Engineer: The target is a Longin domain-containing protein from campanulids, possibly one domain of it: MVKLTIVGRVSDGLPLAKGPRYVDEENHNFAIYKQQGEFILQEISREALPPLRMIIRVDHHCLSYMVENGICFITLCDSSYPRKLAFHYLQDLQKEFEKFERSLIDKITKPYSFVKFGNSVFEVI

The starting nanobody, numbered sequentially along its chain, is: QVQLQESGGGSVQAGGSLRLSCVASGSTSNIELMDWYRQAPGKQRELVAGISRAGKAGYGDFVKGRFTISRDNAKNTVYLQMDSLKPEDTAVYYCAAGILDGDIIELGYWGHGTQVTVSS

Predicted complex (target, then binder):
């Protein structure tokens, strides 16, 4: 099951949104996986990683990501979660993200402050 | 199919230095990413540093310039130079490799780990 999703801007490595909003932050894994996702976003921003699809397998979880049009979509799933479903989910997020005006996104300067995306997209999915 | 062996761990006083090495063997031609992770007892495994085949490096926030990752592609070896060590750096340090398969990089190969202990 998808447990954590991060959407970030590649140009400066800024995380824009995370979901779902009700994620239990008392989970010890949440902070570590969030840090791992933020690191991956920075690596893509610095061109150390290709702007492709990637799976990172750690313990019983997988971090999967894809990059499209300068935006990185990252999700945490159980290691048993099918690869096809993870990337299908990321593709659906990318389609929803493209419904927002680029000028709105370009103005974001604070981490995780694209609350409009988080509220409207993660609650529907 | 890929085996990773860490070395260079040990005990050191706070403020000291250690250099970790990780050698990859087996089917190494598709290794695109080599990373270091660490895990302290009772804690989750956390990313320390990563380096691409092209030599681009990234670091976790807690590193704050104290560690340097480097890579020798000819030897299939990645290094982690750790300076200004603190007691909170005490952990088992794991090497990980990311393999390119089609258009997906899968970071799924892990070494056995090497212990780093920093005394106050």

Analyst: All structures and outcomes here come from computational predictions of the interface rather than from measurements.

Engineer: The first trial is I104D in the binder's CDR3. Ile104 rests against the target's Arg53, Ile55 and Arg83. What happens?

Analyst: Predicted affinity decreases sharply, and the model cannot place the binder reliably. Aspartate might seem suited to two arginines, but this spot probably needs a nonpolar group against their carbon chains and Ile55.

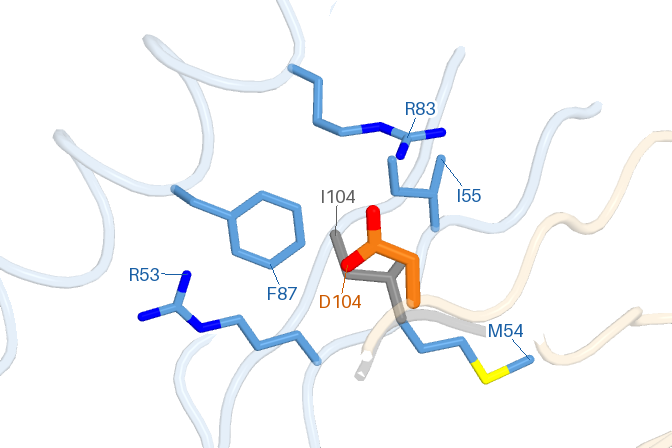
I104D is overlaid on the earlier pose near target Arg53, Ile55 and Arg83, with the old side chain gray, the new one orange and target residues blue. Throughout, dashed lines are the polar contacts of just the one model drawn; the discussion ignores those that don't recur across predictions.

Engineer: What about L33S in CDR1, where the leucine touches the target's Leu49 and Met54?

Analyst: It scores far below the starting design, with no dependable binding position. Serine may be too short to cover these hydrophobic residues.

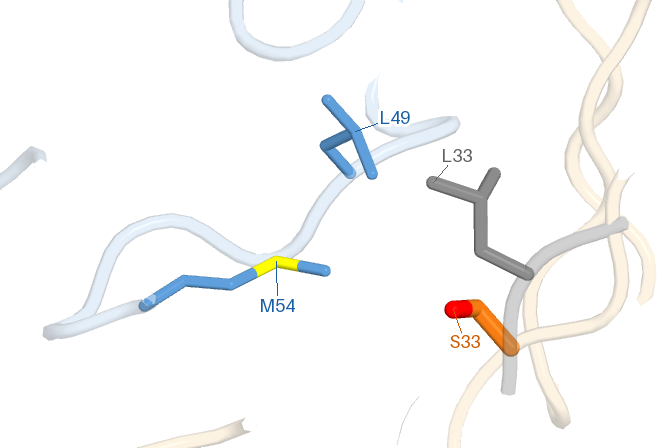
L33S is shown beside target Leu49 and Met54.

Engineer: Next is K56R+L107F. Lys56 in CDR2 touches the target's Ala48. Leu107 in CDR3 contacts target Ile56 and makes backbone hydrogen bonds with Ile55 and Arg57.

Analyst: The pair is predicted to diminish binding greatly, leaving the complex uncertain. A rigid ring at 107 could crowd the backbone pairing, though the two substitutions cannot be separated.

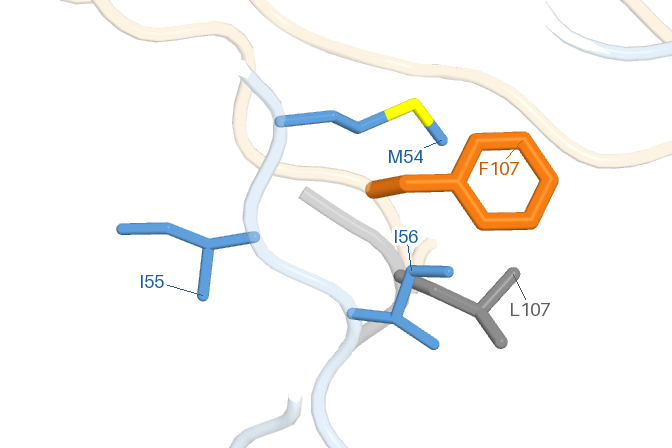
L107F is shown with target Met54, Ile55 and Ile56.

Engineer: And Y59F+I104F? Tyr59 in CDR2 only grazes the target's Phe39 and Glu43, while Ile104 still lies on Arg53, Ile55 and Arg83.

Analyst: Predicted affinity increases, and this becomes the parent, the design that further substitutions build on. Phe104 keeps those contacts and reaches the target's Phe87, while Phe59 just brushes Glu43 and Ala48. The broader nonpolar surface at 104 plausibly helps, but neither substitution can take sole credit.

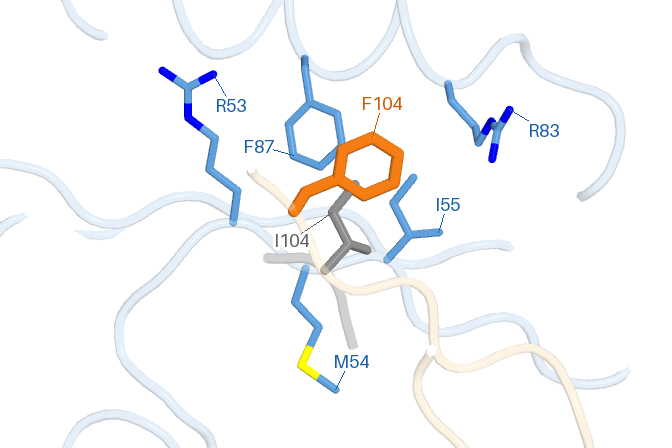
I104F is shown among target Arg53, Ile55, Arg83 and Phe87.

Engineer: In this parent, Leu107 touches both Met54 and Ile56 on the target. How does L107V fare?

Analyst: It scores below the parent. Valine retains the backbone bonds and the Ile56 contact but loses Met54. Its shorter reach may matter, even though the binder's Ile105 picks up Met54.

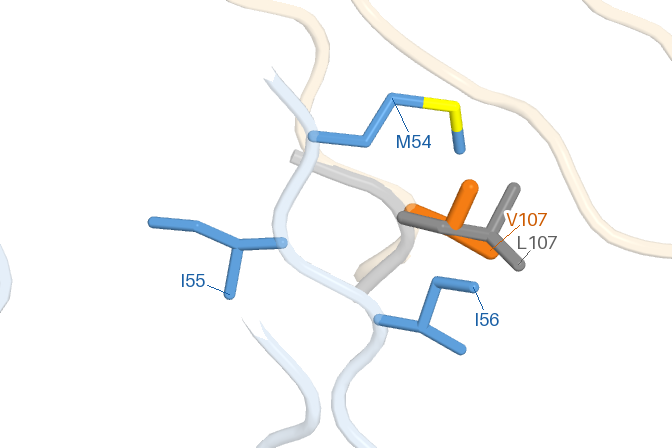
L107V appears beside target Met54, Ile55 and Ile56.

Engineer: Then L107W, replacing that same leucine on Met54 and Ile56?

Analyst: Predicted affinity decreases steeply, and no trustworthy arrangement emerges. Tryptophan is probably too bulky to sit there while the backbones stay paired.

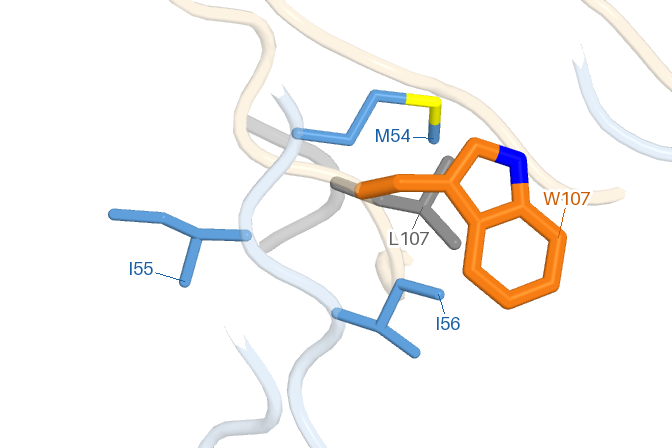
L107W is drawn with target Met54, Ile55 and Ile56.

Engineer: Consider F104Q+E106Y, both in CDR3. Phe104 covers the target's Arg53, Ile55, Arg83 and Phe87. Glu106 touches Ile55 and forms salt bridges with Arg57 and Arg83.

Analyst: This scores far below the parent, without a reliable pose. It removes both an aromatic contact and a set of charge pairs, so this trial alone cannot say which matters.

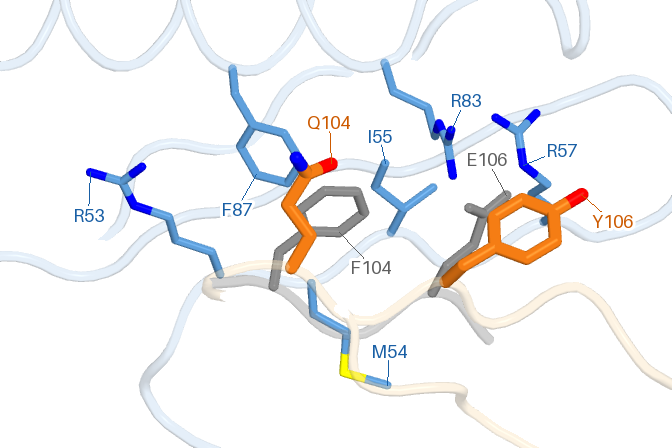
F104Q+E106Y is overlaid on the earlier pose near target Arg53, Ile55, Arg57, Arg83 and Phe87.

Engineer: What does E106Y do by itself, replacing the glutamate that bridges those two arginines?

Analyst: It is predicted to boost binding and is carried forward. Tyr106 lies against the target's Ile55, Arg57 and Arg83, and an aromatic face may suit the arginines better than a charge does. The gain comes even though the binder's Asp101 and Phe104 lose their contacts with Arg83. It also implicates F104Q in the previous result.

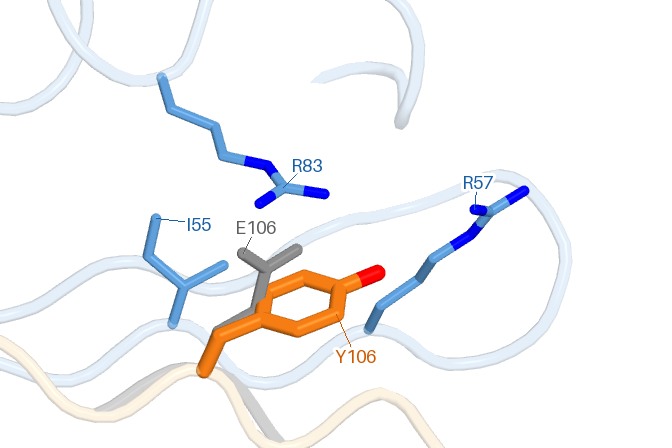
E106Y is shown with target Ile55, Arg57 and Arg83.

Engineer: Now I105M. The binder's Ile105 touches target Leu52 and Met54, and its backbone bonds to Arg53 and Ile55.

Analyst: Predicted affinity decreases markedly, and the binder's placement becomes uncertain. Methionine is also hydrophobic, so shape is the likelier issue: isoleucine's branching favors the extended backbone that strand pairing needs.

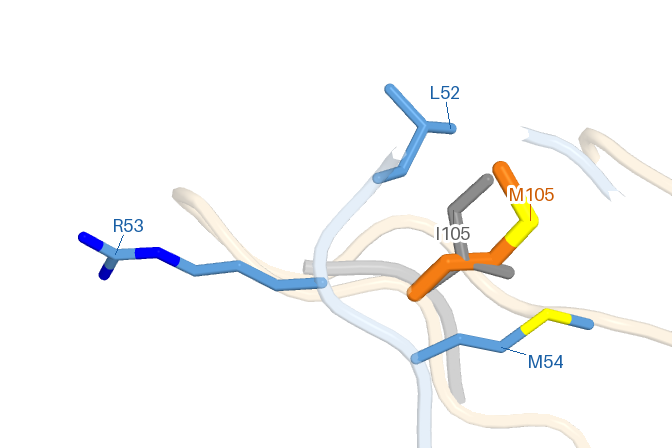
I105M appears beside target Leu52, Arg53 and Met54.

Engineer: How about Y106K+L107A? Tyr106 rests on the target's Ile55, Arg57 and Arg83, and Leu107 on Met54 and Ile56.

Analyst: Together they are predicted to diminish binding severely, with no credible complex. Lysine brings positive charge toward two arginines, and alanine removes most of a hydrophobic side chain. Either could be responsible.

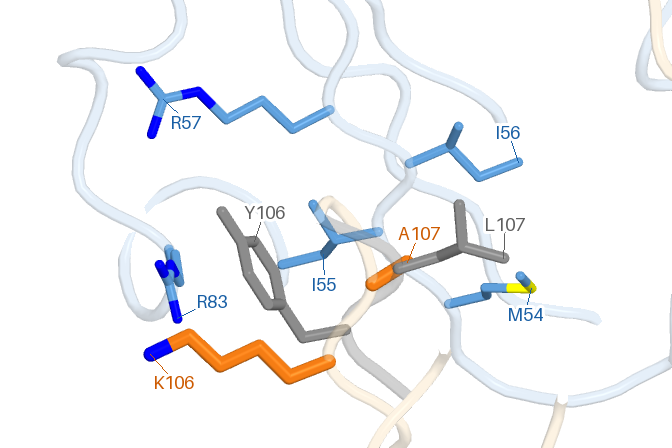
Y106K+L107A is overlaid on the earlier pose near target Met54, Ile55, Ile56, Arg57 and Arg83.

Engineer: What of F104D, with Phe104 now contacting the target's Arg53, Ile55 and Phe87?

Analyst: The variant scores far below the parent and lacks a dependable pose. As with the earlier aspartate and glutamine, a polar group seems poorly suited to this patch.

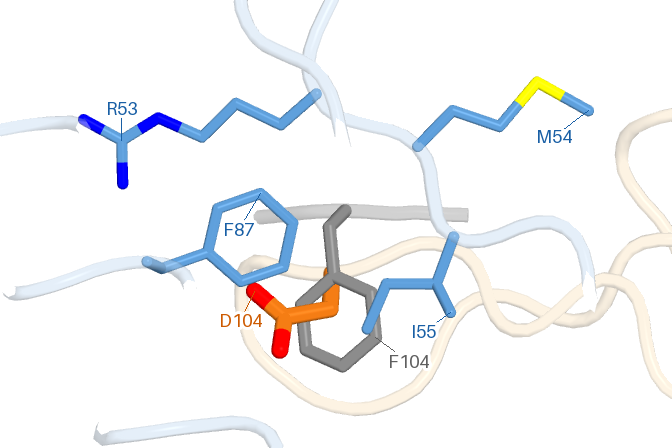
F104D is overlaid on the earlier pose near target Arg53, Ile55 and Phe87.

Engineer: Next is L33W+F59E. Leu33 currently touches the target's Pro50 and Met54, and Phe59 has a backbone hydrogen bond with target Arg46.

Analyst: Predicted affinity decreases. Trp33 adds a contact with Leu49, but Glu59 loses the Arg46 bond and only skims Ala48. The binder's Ile105 also leaves Leu52, and Leu107 leaves Met54. Those losses may outweigh the gain, though neither substitution is isolated.

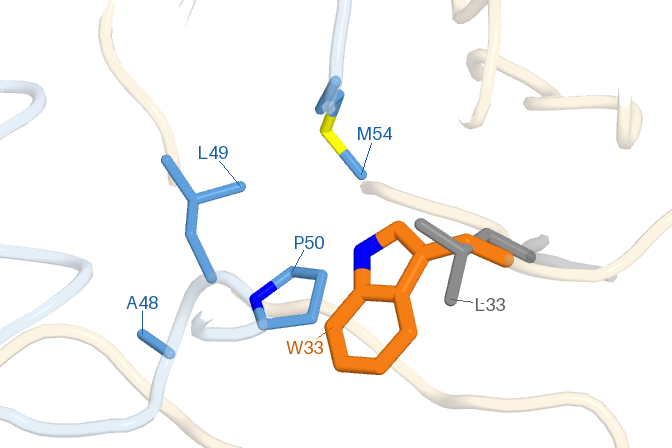
L33W is shown with target Ala48, Leu49, Pro50 and Met54.

Engineer: And L107I, exchanging the leucine on target Met54 and Ile56 for its isomer?

Analyst: That is predicted to diminish binding greatly. Ile107 keeps the same partners and backbone bonds, so its own contacts do not explain the drop. Elsewhere, the binder's Gln44 loses a hydrogen bond to target Gln36, and Ile105 loses Leu52. Given the other variants at 107, leucine's exact shape seems to matter.

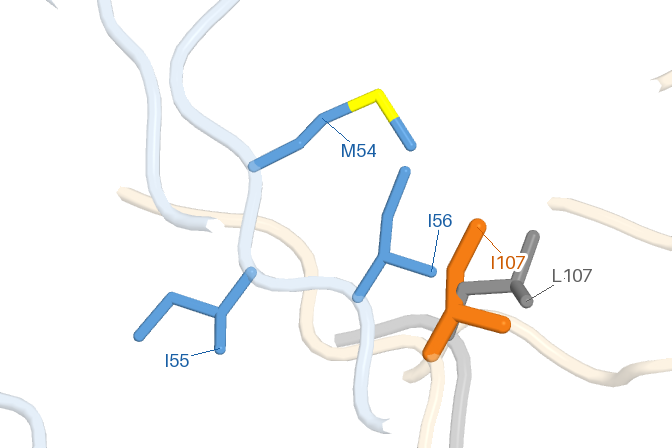
L107I is drawn beside target Met54, Ile55 and Ile56.

Engineer: What happens with F104A, removing the ring that touches the target's Arg53, Ile55 and Phe87?

Analyst: It scores below the parent. Ala104 still touches Arg53 and Phe87 but misses Ile55. The penalty is milder than for aspartate, suggesting that a small nonpolar residue is easier to accommodate than a charged one.

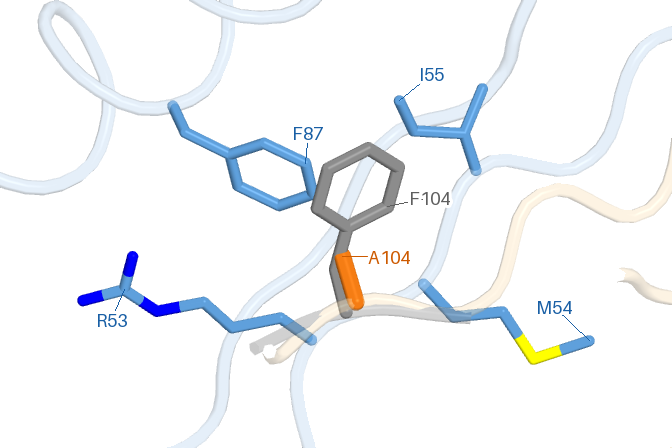
F104A appears among target Arg53, Ile55 and Phe87.

Engineer: How does L33R fare, replacing the leucine against the target's Pro50 and Met54?

Analyst: Predicted affinity increases, and the substitution is kept. Arg33 makes only glancing contact with Ala48, Leu49, Pro50 and Met54, so the contacts do not account for the gain.

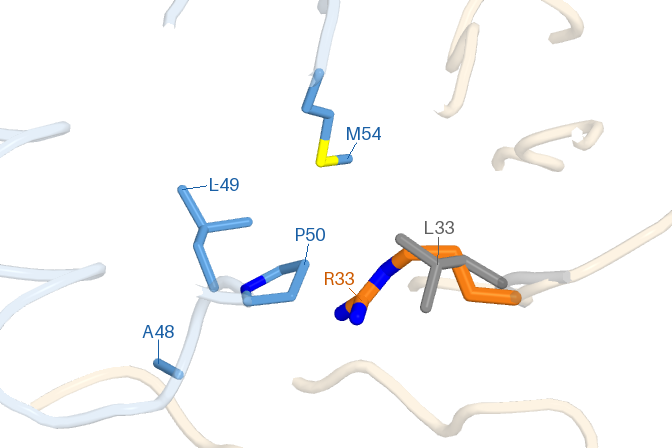
L33R is shown near target Ala48, Leu49, Pro50 and Met54.

Engineer: Which design is best overall?

Analyst: The one carrying L33R+Y59F+I104F+E106Y, which scores far above the start and has a confidently predicted interface: QVQLQESGGGSVQAGGSLRLSCVASGSTSNIERMDWYRQAPGKQRELVAGISRAGKAGFGDFVKGRFTISRDNAKNTVYLQMDSLKPEDTAVYYCAAGILDGDFIYLGYWGHGTQVTVSS

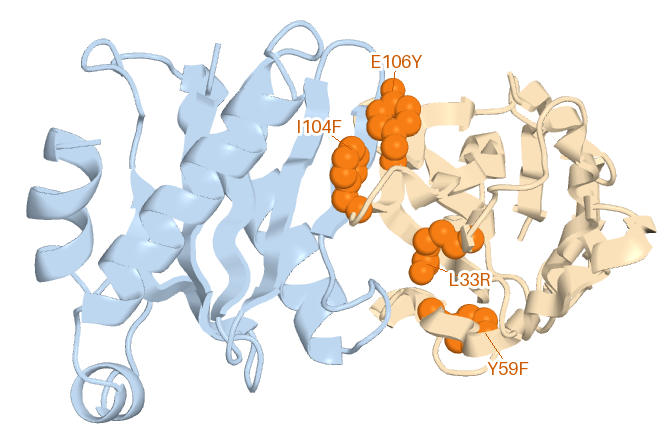
The whole final complex is shown with the target pale blue, the binder pale orange and side chains that differ from the start as orange spheres.

Engineer: What does this target want from a binder?

Analyst: The predictions favor a CDR3 that pairs with the target's strand from Arg53 to Arg57, through the backbones of binder residues 105 and 107. On one face, they favor aromatics: Phe104 against Arg53, Ile55 and Phe87, and Tyr106 against Ile55, Arg57 and Arg83, with a hydrogen bond to Arg83. On the other, they favor Ile105 on Met54, and Leu107 on Met54 and Ile56.

Around that core, the binder's Asp61 and Asp103 form modelled salt bridges with target Arg46 and Arg53. The Phe59 backbone bonds to Arg46, while framework residues Arg45 and Trp110 cover target Val58. At binder position 33, arginine is preferred to leucine for unclear reasons, and serine fares poorly.

The predictions argue against polar or tiny residues at 104, methionine at 105, and smaller, bulkier or differently branched replacements for Leu107. Nearby arginines do not by themselves call for an acidic partner: at 104 and 106, the models prefer a ring.